Substitutions in a minibinder against an ACT domain protein

The target is the amino acid-binding ACT domain protein of Dethiobacter alkaliphilus.

Target sequence: MIETLLAKTQLKLYPEPVVVVGLDPETRRQVVELAHRDGMISLVFLPHEVTMIVTEALWQEAGSLFPAAKAESGFCLLTLDITLPWNVVGYLARVTEILAEAEISVGVISSHASDHLLIREAELPKAIEWLANLGVTFKSD

Starting binder sequence: NNDNDDVLVELQSFGDGEPSITLSYRKDGKSKRIEFKAKKSDDEEEEKKEMKKILDEILEIIEELFQ

Here is the predicted structure of the unmutated complex.
């Protein structure tokens, strides 16, 4: 059941603050040049926009390359650290439902192995507390 | 025409920096995932050349998908 999976879930906090950056498609080449950099997390290319999710440190170093960018800082990235069975349905929906009940805005990034939550730094303590009500533990390392 | 408007490409690197980049894309209702791994080397110059080749390949794929 989902509750059992939640009780096995650890939240792992990415060690650095994160910035979400909106860019025009003309920047694709320059954005790809950052793909190998420490602090690069996710790059999304759509026909009419590019989104860059990076550490604040990387953005401070490279942000002058993108003068027209729309950057939003002050995020934390939390990994839902669990290996899900291949046939699980509703795990992420339950997580996001609890955060919605807490009135916490969340972004979701899915990697091959895990789902990750983008949450405002100011909301982090509340998010941890509300997820703990589902049995989710926080890794404090 | 509208097929190009339905393209989504995602590059991700959540690891310890070096140098696994996952490219995922959807086009024409189909999905593909490609993982790029540069081999670690004692020679920093060779590592940079291999990473450059990987980034050039990624860009070529992205440009082709959005043509």

All structures and outcomes described here are computed predictions, and none has been tested by experiment.

The first trial makes the substitution E63R in the binder's helix, and it ranks worse than the starting design, which is the reference until a variant outranks it. Binder Glu63 forms a salt bridge with target Arg29, whereas arginine finds no lasting partner. The likely cause is that an attractive pair becomes two positive charges.

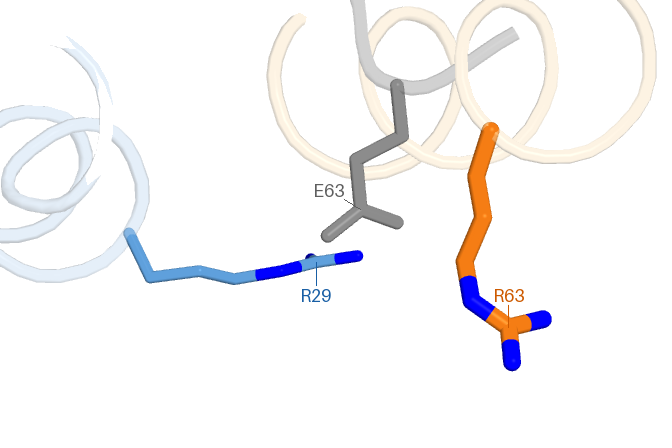
E63R beside target Arg29, with the old side chain in gray, the new one in orange and the target in blue. These views use one predicted model apiece and draw its polar contacts as dashes; the description keeps to bonds found in a majority of the models.

The second trial, E10Q in the binder's first strand, ranks about level with the reference. Glutamate rests against target Val44, while glutamine only grazes it and Leu43. Neither the charge nor this packing seems essential.

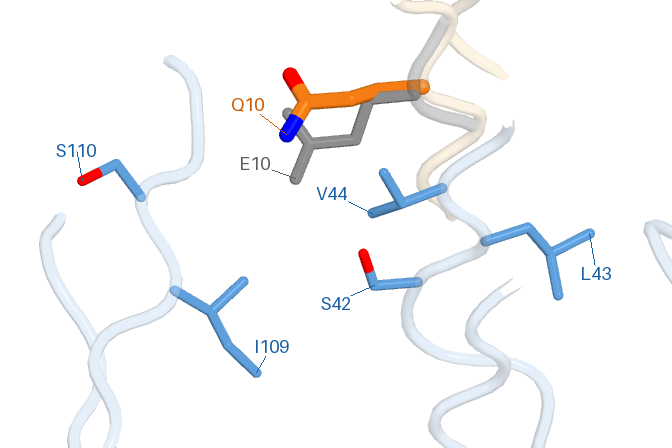
E10Q with target Ser42, Leu43, Val44, Ile109 and Ser110.

Combining N4T and S13E gives a design that ranks far worse. Binder loop position 4 loses a faint contact with target Pro47, and strand position 13 keeps its backbone hydrogen bond to target Ile41. Nearby, binder Leu11 and Ile21 lose their packing against target Phe45 and Ala35, respectively. A long, charged side chain may fit poorly in place of serine, but the two effects cannot be separated.

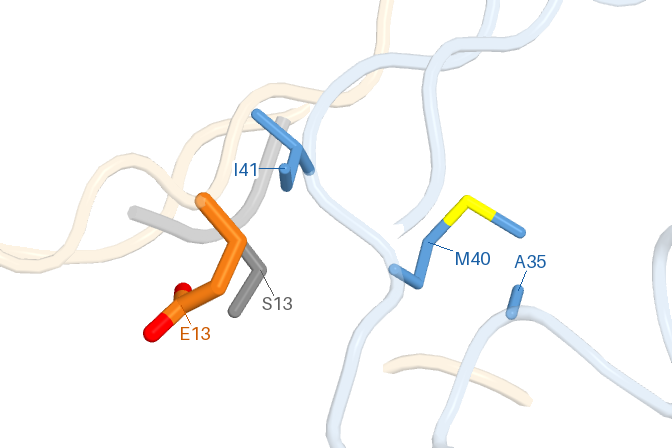
S13E with target Ala35, Met40 and Ile41.

With I62L in the helix, the design ranks far worse. Binder Ile62 lies against target Phe45, and leucine does not maintain that contact. The two side chains are equally large but branch at different carbons, so shape appears to matter here as well as hydrophobicity.

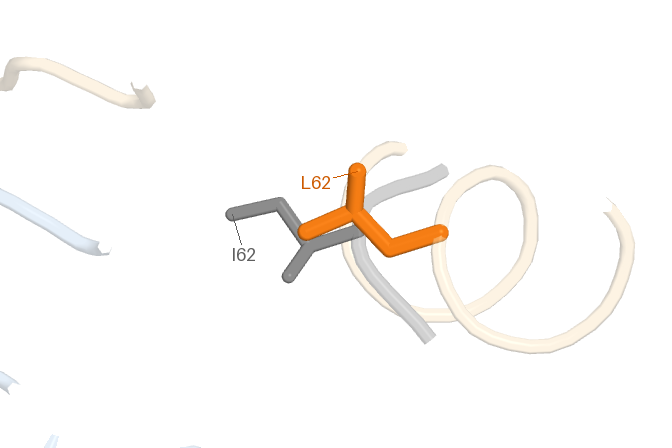
I62L, with the old binder laid onto the new pose and no target residue near enough to draw.

The strand substitution L11D ranks far worse. Binder Leu11 pairs its backbone with target Leu43 and sets its side chain against Leu43 and Phase45. With aspartate, the binder cannot be placed reliably on the target, plausibly because burying a carboxylate against this nonpolar surface is costly.

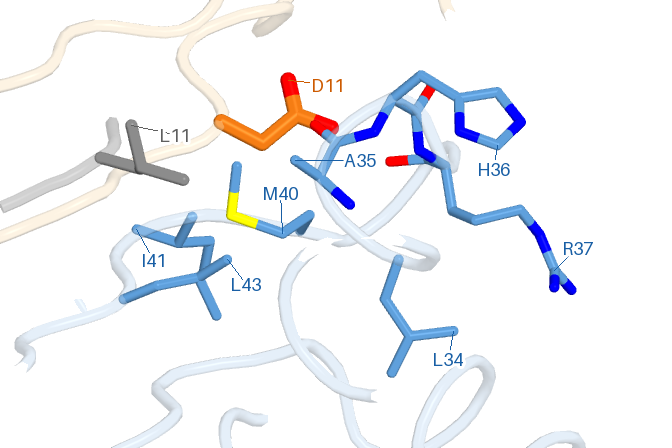
L11D laid onto the earlier pose, with target residues including Ala35, Ile41 and Leu43.

The next trial pairs E10I with L55E and ranks worse. The backbone hydrogen bonds to target Leu43 and Phase45 now come from binder positions 10 and 8, where the reference uses 11 and 9, suggesting that the strand slips by one residue. In the helix, binder Leu55 lies against target Glu33 and His36. Its replacement adds a hydrogen bond to His36 but brings a negative charge close to Glu33. Either the slip or the repulsion could be responsible.

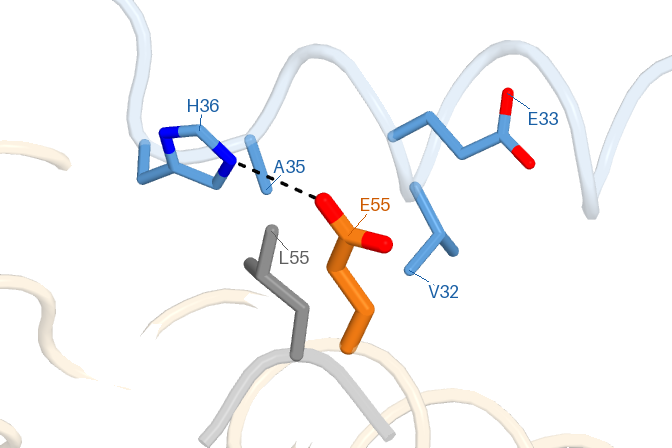
L55E with target Val32, Glu33, Ala35 and His36.

L8A leaves the ranking essentially unchanged. Shortening this strand side chain removes most of its contact with target Leu46, while binder Glu10 gains a hydrogen bond to target Ser42. A large hydrophobic residue seems dispensable at position 8.

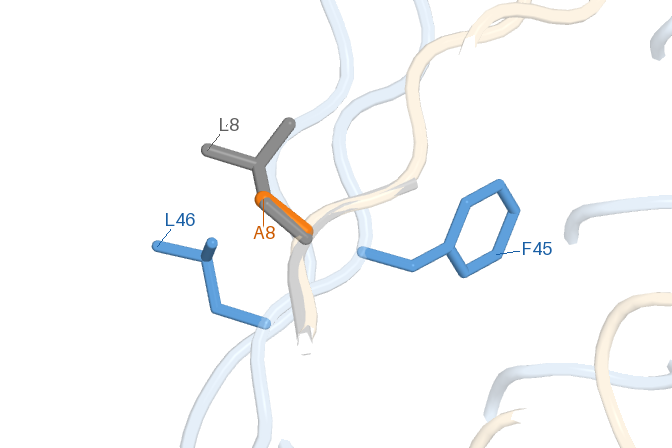
L8A with target Phe45 and Leu46.

One position along, V9S ranks far worse. Binder Val9 meets target Phe45 through both a backbone hydrogen bond and side-chain packing, but the serine variant yields no trustworthy complex. Serine is smaller, more polar and less inclined to form a strand, and any of these differences could contribute.

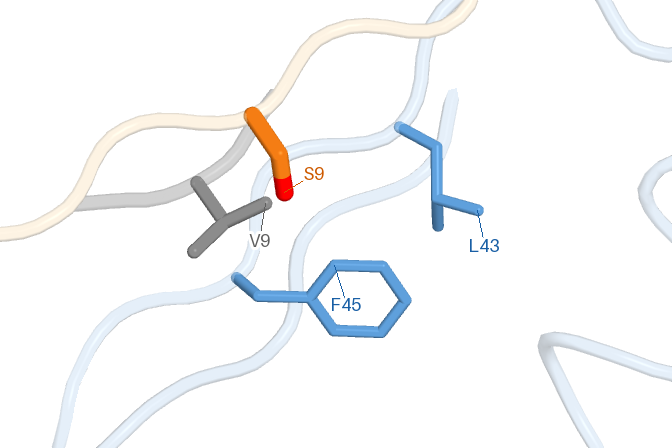
V9S with target Leu43 and Phe45.

Made together, Q12M and F66W rank far worse. Methionine at binder position 12 packs along target Ile109, Ser110 and Ser111 but cannot make glutamine's hydrogen bond to the Ser110 backbone. At the end of the binder's helix, Phe66 nestles among target Arg28, Phe45, Leu46 and Pro47, and tryptophan holds none of these contacts. Its ring system may be too large, although this trial isolates neither substitution.

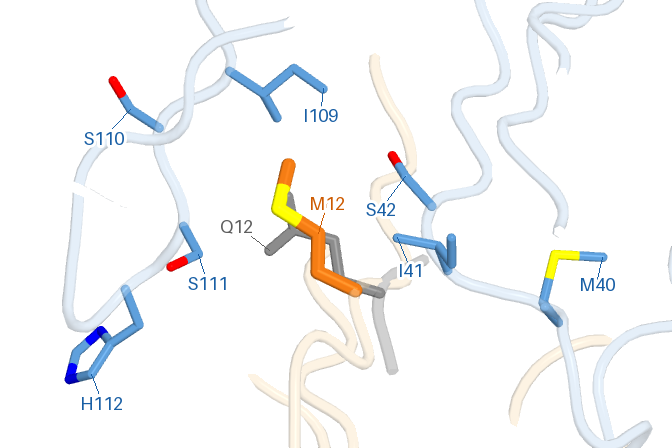
Q12M with target residues including Ser42, Ile109, Ser110 and Ser111.

Back in the strand, V9M ranks far worse. Like valine, methionine touches target Phase45 and keeps the backbone hydrogen bond, so the contacts do not explain the result. Taken with V9S, it suggests that the position favors a compact, beta-branched hydrophobic residue.

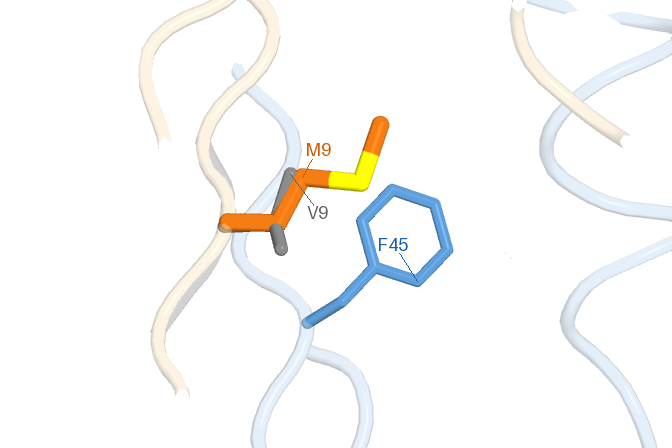
V9M with target Phe45.

The loop substitution P19K ranks better and becomes the reference. Neither proline nor lysine at binder position 19 is in steady contact with the target, but binder Ser13 now packs against target Met40. The benefit may be indirect, with the loop settling differently once proline no longer restricts its backbone.

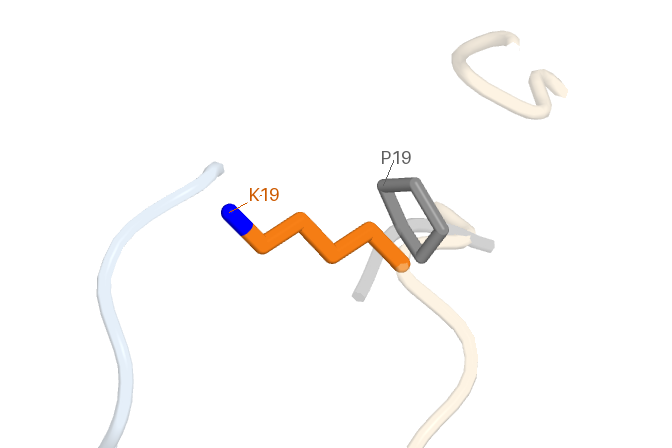
P19K, with no target residue near enough to draw.

Adding N4R and L8M to this reference makes no clear difference to the ranking, and neither is kept. Binder position 4 has no lasting target contact before or after, and methionine at position 8 takes over leucine's packing against target Leu46.

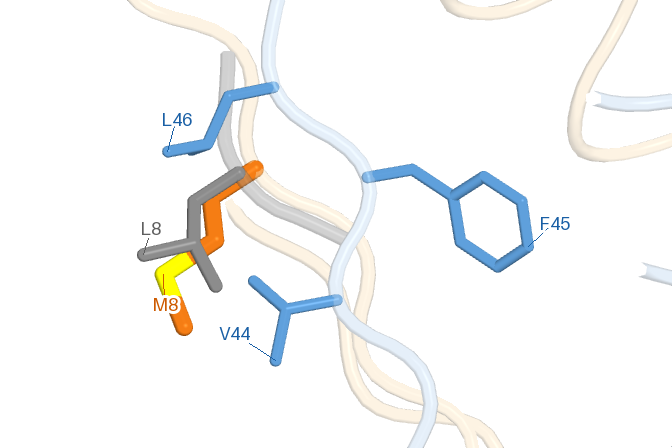
L8M with target Val44, Phe45 and Leu46.

The design carrying F14D and I58L ranks far worse. Binder Phe14, in the loop after the first strand, sits among target Ile41, Ile109, Ser111 and His116, and aspartate loses the whole group. Helix position 58 still touches target Val32 as leucine. Loss of the aromatic ring is the likelier cause, though I62L shows that exchanging isoleucine for leucine is not always harmless.

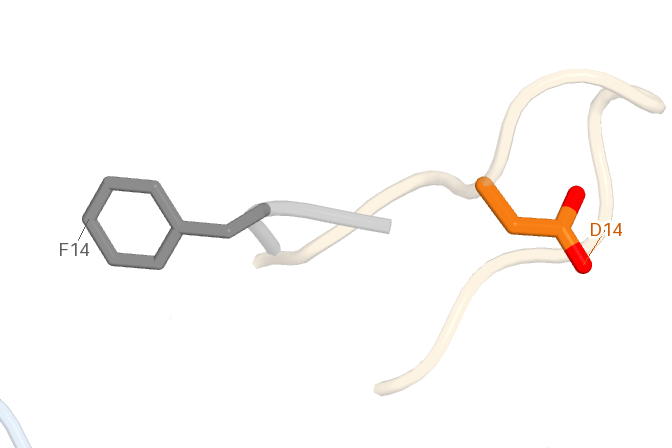
F14D, with the old binder laid onto the new pose and no target residue within drawing distance.

On its own, F66H ranks far worse. Where binder Phe66 contacts target Arg28, Phe45, Leu46 and Pro47, histidine only brushes Arg28. Binder Leu11 also loses its packing against target Leu43 and Phe45. A smaller, more polar ring apparently cannot secure the end of the helix, and the disturbance seems to reach the strand.

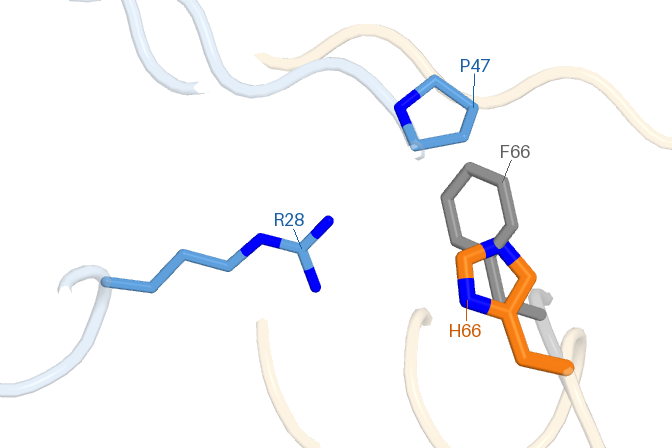
F66H with target Arg28 and Pro47, the old binder laid onto the new pose.

M51I, earlier in the helix, ranks about the same as the reference and is not retained. Both side chains lie against target His36, which seems to accept either hydrophobic shape.

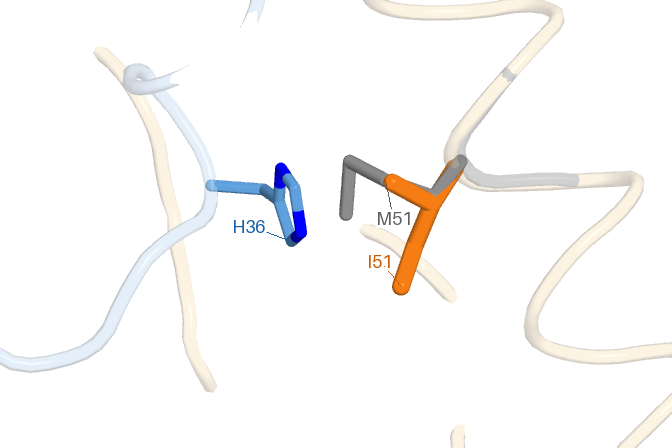
M51I with target His36.

With V7T and L8E, the design ranks better, and both substitutions join P19K in the new reference. Binder loop position 7 still only skims target Phe45, Leu46 and Pro47, and glutamate at position 8 packs against Leu46 as leucine does. These contacts offer no explanation. Polar side chains may suit a partly exposed edge of the interface, but neither substitution can be credited alone.

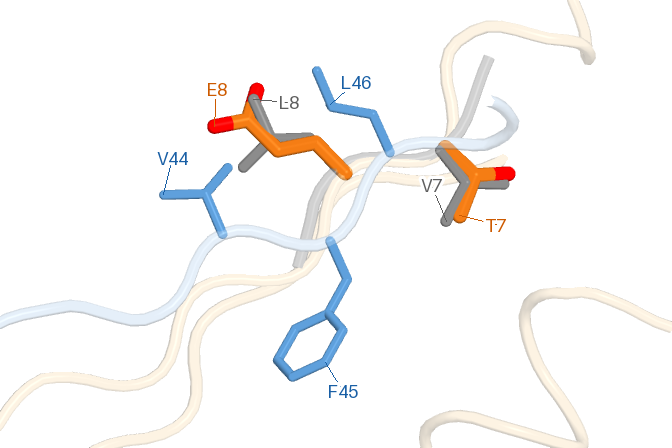
V7T and L8E with target Val44, Phe45 and Leu46.

The following trial, S13I, ranks worse. Isoleucine keeps serine's contact with target Met40 and its backbone hydrogen bond to Ile41, and adds packing against Ile41. However, binder Glu10, Gln12 and Ile21 lose contacts with target Ser42, Ser111 and Ala35, respectively. The extra bulk may gain one contact by displacing its neighbors, a reading that also fits the trial containing S13E.

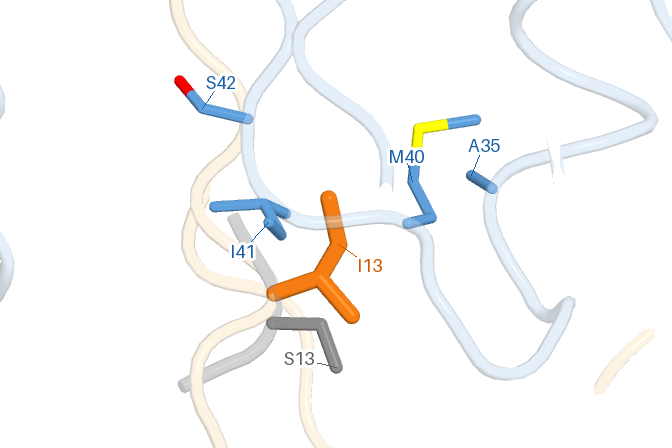
S13I with target Ala35, Met40, Ile41 and Ser42.

Pairing T7Y with M51N produces a design that ranks far worse. Tyrosine at binder position 7 makes only the glancing contacts that threonine does, while asparagine at 51 gives up most of the packing against target His36. A salt bridge present in the reference, between binder Lys19 and target Asp38, also disappears. A short, polar residue at 51 is a plausible cause, but the tyrosine may contribute.

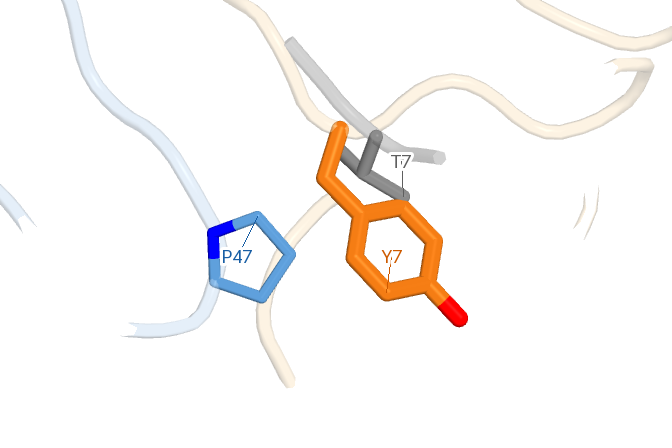
T7Y with target Pro47.

The best design overall carries V7T, L8E and P19K. It ranks better than the start, and its interface is predicted with confidence.

Final binder sequence: NNDNDDTEVELQSFGDGEKSITLSYRKDGKSKRIEFKAKKSDDEEEEKKEMKKILDEILEIIEELFQ

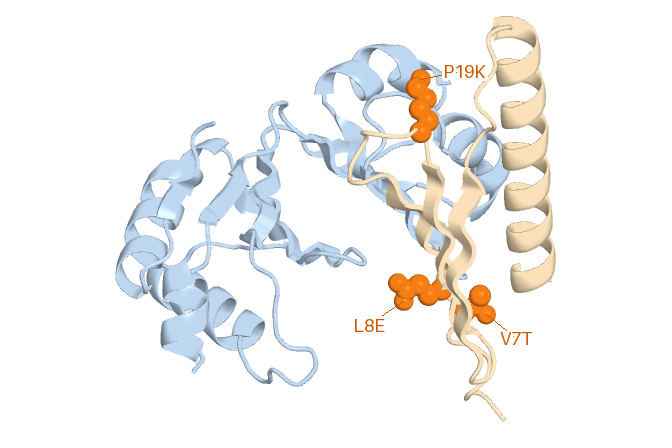
The final complex, with the target in pale blue, the binder in pale orange and the side chains changed by V7T, L8E and P19K as orange spheres.

Against this target, the predictions favor a binder strand whose positions 9, 11 and 13 form backbone hydrogen bonds with target Phe45, Leu43 and Ile41. The preferred side chains are a compact valine at 9, a hydrophobic leucine at 11 and a small serine at 13. Target Phe45 appears central, since binder Val9, Leu11, Ile62 and Phe66 all pack around it, and even modest changes such as V9M, I62L and F66H rank far worse. An acidic residue at binder position 63 is favored opposite target Arg29. Binder Phe14, the hydrogen bond from Gln12, and hydrophobic residues at 51 and 55 against target His36 also look worth keeping, although the evidence against losing them comes from paired substitutions.

The room for change lies at the margins, where the predictions favor binder Thr7 with Glu8, and lysine over proline at 19. For predicted binding, the changes to avoid are polar or reshaped side chains in the cluster around target Phe45, added bulk at binder position 13, and like charges facing target Arg29 or, less certainly, Glu33.